Substitutions in a nanobody designed against an SMI1/KNR4 family protein

The target is an SMI1/KNR4 family protein from Amycolatopsis, possibly a single domain of it.

Target sequence: MSDEIWAALGATPLEEVRRRAAAIDEQTGITPVEVDGAERFAWNNGGGESAVWYFTPDGRALLLTFDHESDLNLYAEEDYAVQEALYRGVPEDLVRLVRDRPENYESLNLVDPETGAAIHYAGGVFWFDGERWARAEGFLDHCRREGLDPLSESGFAYCLGEYRFGEEFTR

Starting nanobody, numbered sequentially along the chain, as is the target: QVQLQESGGGLVQAGGSLRLSCAVSGISVSDSTSYWYRQAPGKQRELVAIIATTGKRLYADSAKGRFTISRDNTKNTVYLQMDNLKPEDTAVYYCNARIDKDDYWGQGTQVTVSS

Modelled complex:
Amino acid sequence: MSDEIWAALGATPLEEVRRRAAAIDEQTGITPVEVDGAERFAWNNGGGESAVWYFTPDGRALLLTFDHESDLNLYAEEDYAVQEALYRGVPEDLVRLVRDRPENYESLNLVDPETGAAIHYAGGVFWFDGERWARAEGFLDHCRREGLDPLSESGFAYCLGEYRFGEEFTR
Amino acid sequence: QVQLQESGGGLVQAGGSLRLSCAVSGISVSDSTSYWYRQAPGKQRELVAIIATTGKRLYADSAKGRFTISRDNTKNTVYLQMDNLKPEDTAVYYCNARIDKDDYWGQGTQVTVSS
């Protein structure tokens, strides 16, 4: 199930992934945003699950997923470095797309008023290097330490069902 | 049975204030992380504020400096104090509480801010 969704994503050309991300974003009524030349598309189900995509002009991508009900929801975590460590292994220029645009409330920035810190929340962190999708190294390490499945417990499997990778898509 | 019941919504003029309450039964707010979300017409639901079990508070950028989340453990109630309200704050406001792997939603309360 979640492994099948992962395989289907990997078998889908990036341009088709982008096309479906854009179509779903348009359906939600969220205006697409350009961030430093990258296109951002988003979806959420209104109940705490979300996907945010960035597609760069050089053929890379970043996918952030979130599941409010999972143990990858780190809102209660006192040490903000735990959340930041999930991004380890992602190229810094892709991570900056997240840090510079705080607009996606469920998978992106919240502010701690005591320190002024912005914390870049996501459950699942995935990126495309120009040839293949990868799970971020820090995200995988965290899942390993906590006994979590990176595909079924990050919002990935739930959210990516909306895009129907590996199936017909008529939107 | 776990129940969350929001109250305190209503009609208010821009610049005004409202205090929302979320009365919780069946679980203790002191053992849960509590949230306020909102959903405006034609928009997706968005997170507004969080209060963790430790009392740590986090806010969406749109709420920072104007809204305050708090809780009263003896009344088992979570609050959202909303000050300097703007028409853009018009939405249905929902509370949520999460304990362990379970989360629970209220039915929502309408806040309408007139210009």
């Amino acid at each position: 199930m979640s492994d099948e969704i992962w395989a289907a994503l990997g078998a889908t050309p990036l341009e088709e992934v982008r096309r479906r991300a854009a179509a779903i974003d348009e359906q939600t009524g969220i205006t697409p945003v350009e961030v430093d030349g990258a296109e951002r598309f988003a979806w959420n189900n209104g109940g705490g699950e979300s996907a945010v995509w960035y597609f760069t002009p050089d053929g890379r991508a970043l996918l952030l997923t979130f599941d409010h009900e999972s143990d990858l929801n780190l809102y209660a975590e006192e040490d903000y470095a735990v959340q930041e460590a999930l991004y380890r292994g992602v190229p810094e220029d892709l991570v900056r797309l997240v840090r510079d645009r705080p607009e996606n409330y469920e998978s992106l920035n919240l502010v701690d008023p005591e320190t002024g810190a912005a914390i870049h929340y996501a459950g699942g962190v995935f990126w495309f290097d120009g040839e293949r999708w990868a799970r971020a190294e820090g995200f995988l390490d965290h899942c390993r330490r906590e006994g979590l499945d990176p595909l079924s417990e990050s919002g990935f499997a739930y959210c990516l069902g909306e895009y129907r990778f590996g199936e017909e898509f008529t939107r | 049975q776990v129940q969350l019941q929001e109250s305190g919504g209503g009609l208010v003029q821009a610049g005004g204030s409202l205090r929302l309450s979320c009365a919780v039964s069946g679980i203790s707010v002191s053992d849960s992380t509590s949230y306020w979300y909102r959903q405006a017409p034609g928009k997706q639901r968005e997170l507004v504020a969080i209060i963790a079990t430790t009392g740590k508070r986090l806010y969406a950028d749109s709420a920072k400096g104007r809204f305050t989340i708090s809780r009263d453990n003896t009344k088992n109630t979570v609050y959202l104090q909303m000050d300097n309200l703007k028409p853009e704050d018009t939405a249905v406001y929902y509370c949520n509480a999460r304990i362990d792997k379970d989360d629970y939603w209220g039915q929502g309360t309408q806040v309408t801010v007139s210009s």

All structures and binding outcomes here are computational predictions, with no experiment behind them.

The first variant, Leu58Phe in the binder's CDR2, is predicted to bind much worse than the starting design. Leucine here rests against the target's Leu110, Asp112 and Tyr121, whereas with phenylalanine the complex cannot be modelled reliably. Both side chains are hydrophobic, so the likely difficulty is that a larger, flat ring fits poorly where a branched chain sat. The starting design remains the running best.

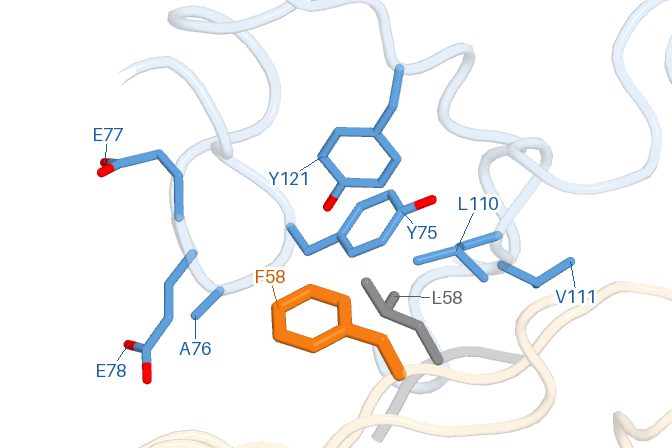
Leu58Phe near the target's Tyr75, Leu110, Val111 and Tyr121, with the old side chain in gray, the new one in orange and target residues in blue. These views use one predicted model apiece and draw its polar contacts as dashes; some don't hold up in repeat predictions, and the text doesn't count them.

Thr33Glu, in CDR1, is predicted to boost binding. The threonine has no consistent partner, while the longer glutamate just reaches the target's Asn73, Tyr75 and Ala76. Elsewhere, binder Leu58 adds packing against target Tyr75, and binder Arg98 loses a hydrogen bond to the backbone of target Glu69. The glutamate's own contacts are light, so the gain may owe as much to a small resettling of the interface. This variant becomes the running best.

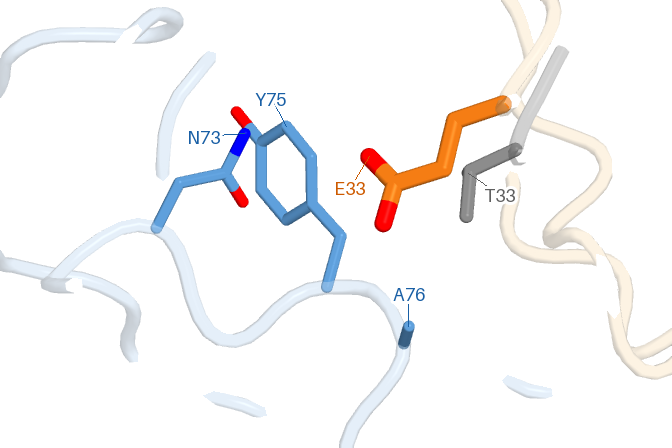
Thr33Glu beside the target's Asn73, Tyr75 and Ala76.

With Leu58Val, the nanobody is predicted to bind much worse. Valine keeps the target's Leu110 and Asp112 and picks up Val111, but it gives up Tyr75 and Tyr121. Being one carbon shorter, it probably cannot reach these aromatic rings, and new packing between binder Glu33 and target Ala76 does not compensate. Leucine stays.

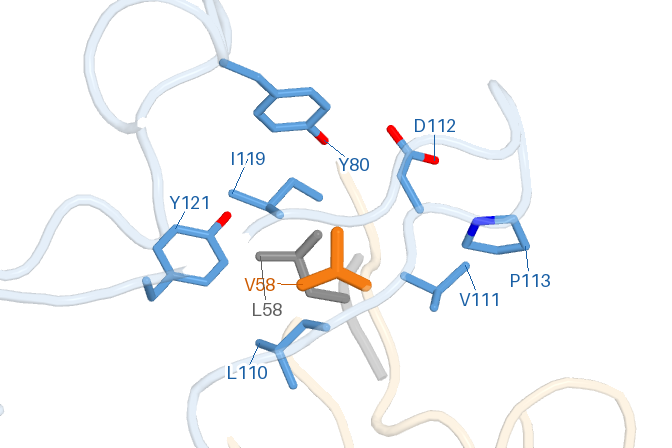
Leu58Val among the target's Leu110, Val111, Asp112 and Tyr121.

Leu58Phe, now made in the design that carries Glu33, is predicted to diminish binding sharply. Leucine's contacts with the target's Tyr75, Leu110, Asp112 and Tyr121 give way to a complex with no dependable arrangement. Taken with the valine result, this suggests a site with little tolerance for either more or less bulk, and the substitution is discarded.

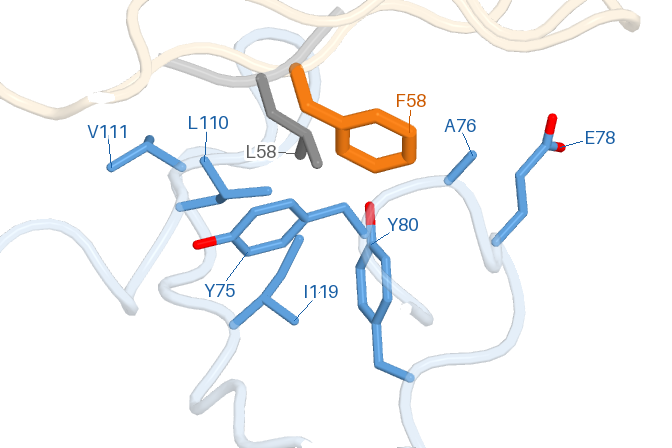
Leu58Phe with the target's Tyr75, Tyr80, Leu110 and Ile119.

The CDR2 substitution Lys56Ile is predicted to bind far worse than the running best. The lysine donates hydrogen bonds to the backbone of the target's Tyr75 and Glu77 and to Tyr80, against which it also packs. Isoleucine has neither the reach nor a side-chain donor, and the model no longer settles on a convincing placement. Lysine, which is retained, appears to anchor the binder to this target loop.

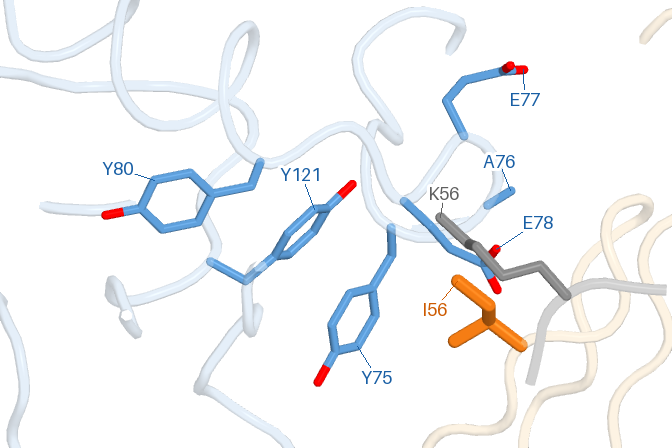
Lys56Ile near the target's Tyr75, Glu77 and Tyr80.

In CDR3, Asp103Trp is predicted to diminish binding. The aspartate lies against the target's Glu69, an apparently awkward pairing of negative charges, and tryptophan removes that pairing while packing on both His68 and Glu69. However, binder Tyr35 loses a hydrogen bond to target Asn73, and binder Ala52 and Arg98 lose their packing on target Ala76 and His68, respectively. The bulky indole may disturb the wider fit by more than it gains locally. Asp103 is kept.

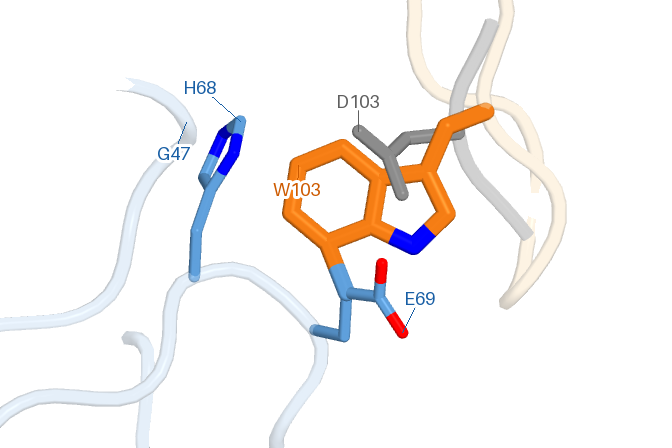
Asp103Trp beside the target's Gly47, His68 and Glu69.

Arg57Thr, in CDR2, is predicted to bind better. Old and new side chains alike only graze the target's Val111, Asp112 and Pro113. Binder Tyr35 and Tyr37 actually lose hydrogen bonds to target Asn73 and His68, and binder Ile50 loses contact with target Leu110, so the contacts do not account for the improvement. One possibility is that threonine, which favors extended backbones, steadies the stretch carrying binder Lys56 and Leu58. Thr57 joins Glu33 in the running best.

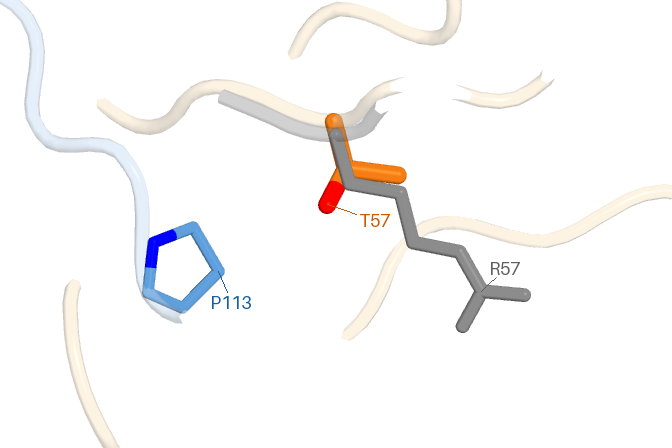
Arg57Thr next to the target's Pro113.

Together, Thr57Trp/Tyr59Trp/Asp103Ile are predicted to diminish binding greatly. Trp57 packs on the target's Pro113, where threonine made only a glancing contact. Trp59 preserves the tyrosine's backbone hydrogen bond to target Val111 and its packing on Pro113, and adds packing on Val111. Ile103 lies against target His68 and Glu69 but lacks the hydrogen bond to His68 that aspartate makes in the running best. Some framework contacts appear, while binder Glu33 loses a hydrogen bond to target Asn73 and binder Leu58 parts from target Tyr75. No single substitution can be blamed, but added hydrophobic surface evidently does not guarantee a better fit. None is carried forward.

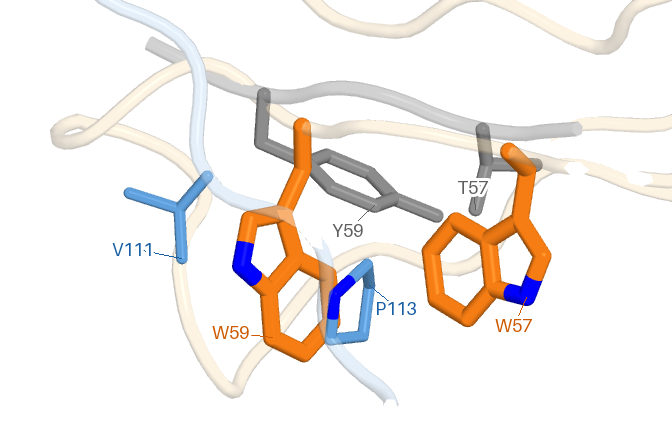
Thr57Trp and Tyr59Trp near the target's Val111 and Pro113.

Tyr59Phe, in CDR2, leaves predicted binding about the same. Phenylalanine keeps both the backbone hydrogen bond to the target's Val111 and the packing on Pro113, which suggests that the tyrosine hydroxyl contributes little. Binder Tyr35 and Tyr37 regain their hydrogen bonds to target Asn73 and His68, and binder Gln44 touches target Ile30, without evident benefit. The running best keeps tyrosine.

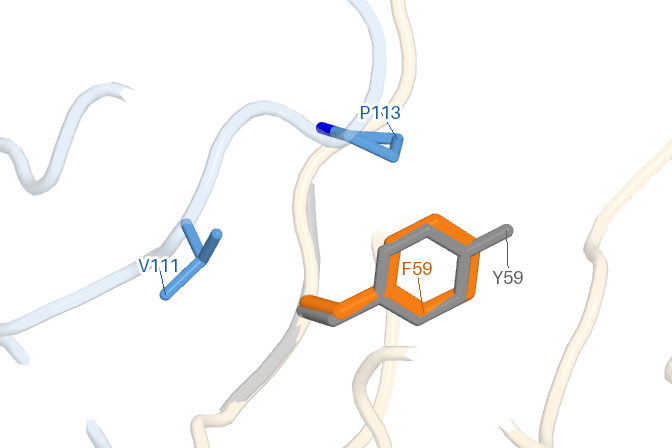
Tyr59Phe with the target's Val111 and Pro113.

The variant Ala52Val, also in CDR2, is predicted to bind better. Alanine touches only the target's Ala76, whereas valine reaches Tyr75 as well, with no contacts changing elsewhere. Its two extra methyl groups probably fill spare room beside the aromatic ring without displacing their neighbors. Val52 is carried forward.

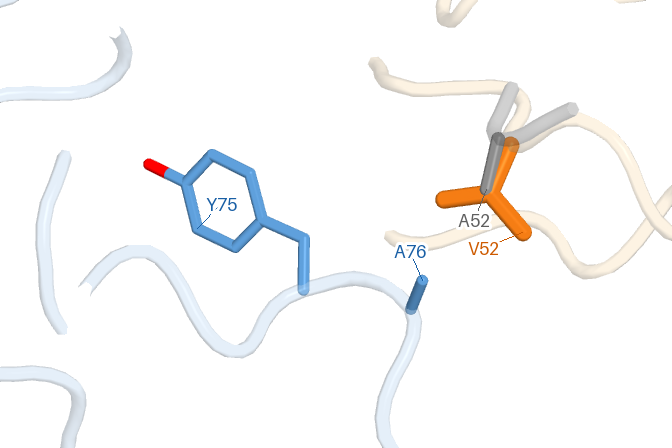
Ala52Val against the target's Tyr75 and Ala76.

Predicted binding is essentially unchanged by Ile50Ala/Thr54Asn/Tyr59Val, all in CDR2. Ala50 gives up isoleucine's packing on the target's Tyr75, although binder Leu47 now contacts that ring. Asn54 trades threonine's faint contact with target Glu78 for a hydrogen bond to the backbone of target Ala76. Val59 packs on target Val111 instead of Pro113 and retains the backbone hydrogen bond, which needs no particular side chain. Gains and losses may cancel, or each may be small. The running best stands.

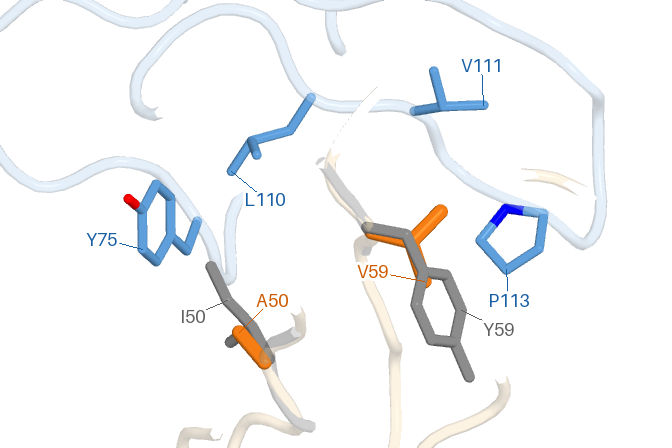
Ile50Ala and Tyr59Val with the target's Tyr75, Leu110, Val111 and Pro113.

Leu58Tyr is predicted to bind much worse. In place of leucine's fit among the target's Tyr75, Leu110, Asp112 and Tyr121, there is no trustworthy model of the complex. As with phenylalanine, the ring is probably too large or the wrong shape, and a hydroxyl offers no rescue. The variant is set aside.

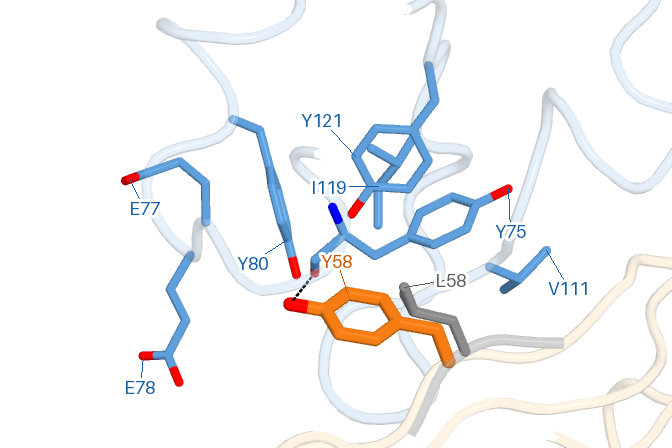
Leu58Tyr near the target's Tyr75, Tyr80, Ile119 and Tyr121.

Ile50Gln is predicted to diminish binding severely. Isoleucine presents a nonpolar surface to the target's Tyr75, while the glutamine variant cannot be placed on the target with confidence. Since alanine is tolerated here, at least alongside other substitutions, lost packing is unlikely to be the whole explanation. More plausibly, a longer, polar side chain is costly to bury in this spot. Ile50 remains.

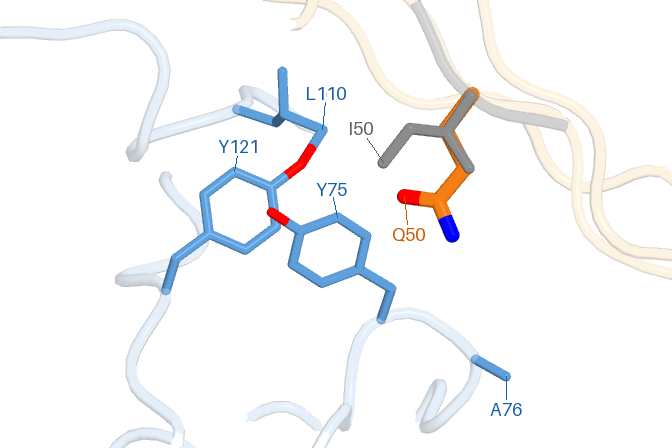
Ile50Gln near the target's Tyr75, Leu110 and Tyr121.

Asp103Glu is predicted to bind about as well as the running best. Like aspartate, glutamate forms a hydrogen bond with the target's His68 and lies against Glu69 despite their shared charge. The position seems to accommodate an extra methylene when the carboxylate is preserved. With nothing gained, aspartate is retained.

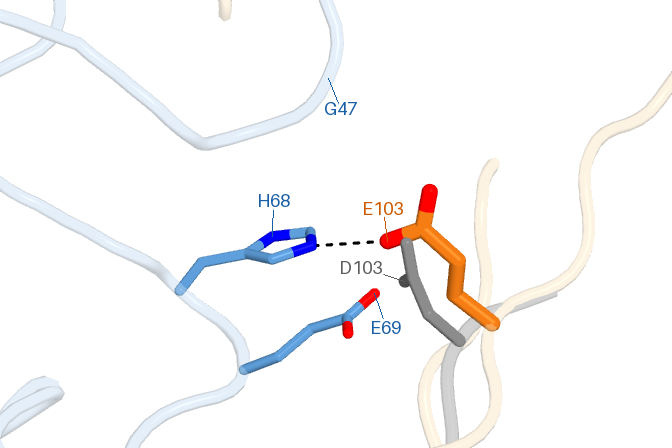
Asp103Glu beside the target's Gly47, His68 and Glu69.

The combination Ser32Thr/Arg98Leu/Asp102Lys is predicted to boost binding. Position 32 in CDR1 and position 102 in CDR3 have no lasting contact with the target, before or after. Leu98, in CDR3, keeps arginine's packing on the target's His68 and Glu69 but forgoes its hydrogen bond to the His68 backbone, and binder Tyr35 gains a hydrogen bond to His68. Leucine may supply the packing with less flexibility to lose, and replacing aspartate with lysine may suit this acidic region from a distance. The contributions cannot be separated, and all three substitutions enter the running best.

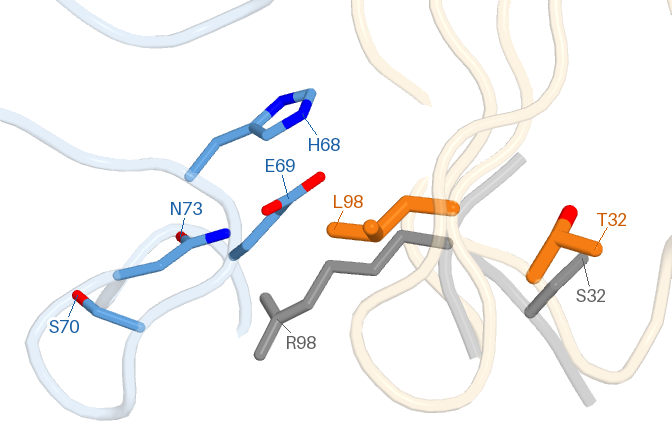
Ser32Thr and Arg98Leu with the target's His68, Glu69, Ser70 and Asn73.

With Leu58Asn, the design is predicted to bind far worse. Asparagine resembles leucine in outline but is polar, and no reliable complex emerges to replace leucine's packing on the target's Tyr75, Leu110, Asp112 and Tyr121. The site therefore seems to need hydrophobic character as well as the appropriate size. Leucine is kept.

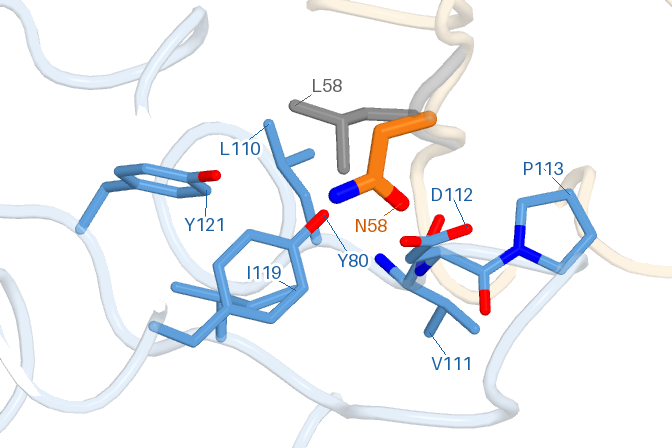
Leu58Asn, laid onto the earlier design's pose, among the target's Leu110, Asp112, Ile119 and Tyr121.

Glu33Ile/Ile50Gln/Asp103Leu is predicted to diminish binding substantially. Ile33 exchanges glutamate's hydrogen bond to the target's Asn73 for packing on Ala76. Gln50 packs on target Tyr75, as isoleucine did, touches Leu110 and bonds to the Tyr75 backbone, while binder Lys56 loses its own bond to that backbone and binder Val52 loses contact with the residue. Leu103 removes a negative charge near target Glu49 and Glu69, packs on His68 and Glu69, and bonds to Glu69 through its backbone, but aspartate's hydrogen bond to His68 is gone. Binder Tyr35 also loses its bond to target His68, though binder Tyr37 gains one, and binder Thr54 and Lys56 engage target Glu78. Gln50 is a likely contributor, given its effect alone, but the other substitutions may share responsibility. The running best is unchanged.

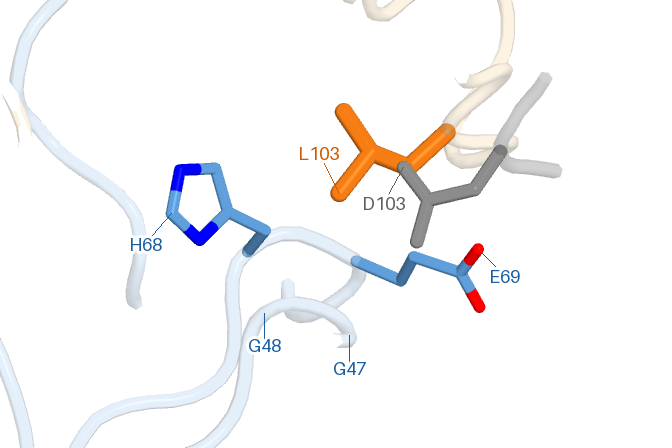
Asp103Leu beside the target's Gly47, Gly48, His68 and Glu69.

The best design overall carries Ser32Thr/Thr33Glu/Ala52Val/Arg57Thr/Arg98Leu/Asp102Lys. It is predicted to bind far better than the starting nanobody, and its interface is modelled with confidence.

Final sequence: QVQLQESGGGLVQAGGSLRLSCAVSGISVSDTESYWYRQAPGKQRELVAIIVTTGKTLYADSAKGRFTISRDNTKNTVYLQMDNLKPEDTAVYYCNALIDKKDYWGQGTQVTVSS

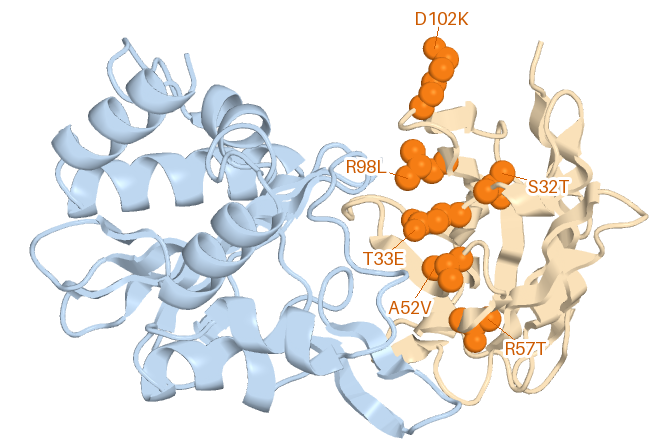
The whole final complex, with the target in pale blue, the binder in pale orange and the side chains that differ from the start as orange spheres.

For this target, the predictions favor a closely fitted CDR2 around target Tyr75. Binder position 58 calls for leucine, which spans the target's Tyr75, Leu110, Asp112 and Tyr121, and the aromatic, shorter and polar replacements tried all fare much worse. Lysine at binder position 56 supplies hydrogen bonds to the target's Tyr75 and Glu77 backbone and to Tyr80. Modest aliphatic side chains suit binder positions 50 and 52, with valine preferred over alanine at 52. Binder position 59 holds a backbone hydrogen bond to target Val111 and is more permissive in its side chain, while threonine is favored over arginine at 57.

Around the target's His68 to Asn73 loop, the favored binder has Glu33 bonding to Asn73, Tyr35 and an acidic residue at 103 bonding to His68, and Lys101 forming a salt bridge with Asp71. Leu98 packs here too, although its support comes only from a combined variant. Binder framework residues Gln44, Arg45, Leu47 and Trp105 complete the interface, but their alternatives are untested. The predictions argue against replacing Leu58, removing the donor at 56, putting glutamine at 50, or exchanging the carboxylate at 103 for a large hydrophobic group merely because it sits near a like charge.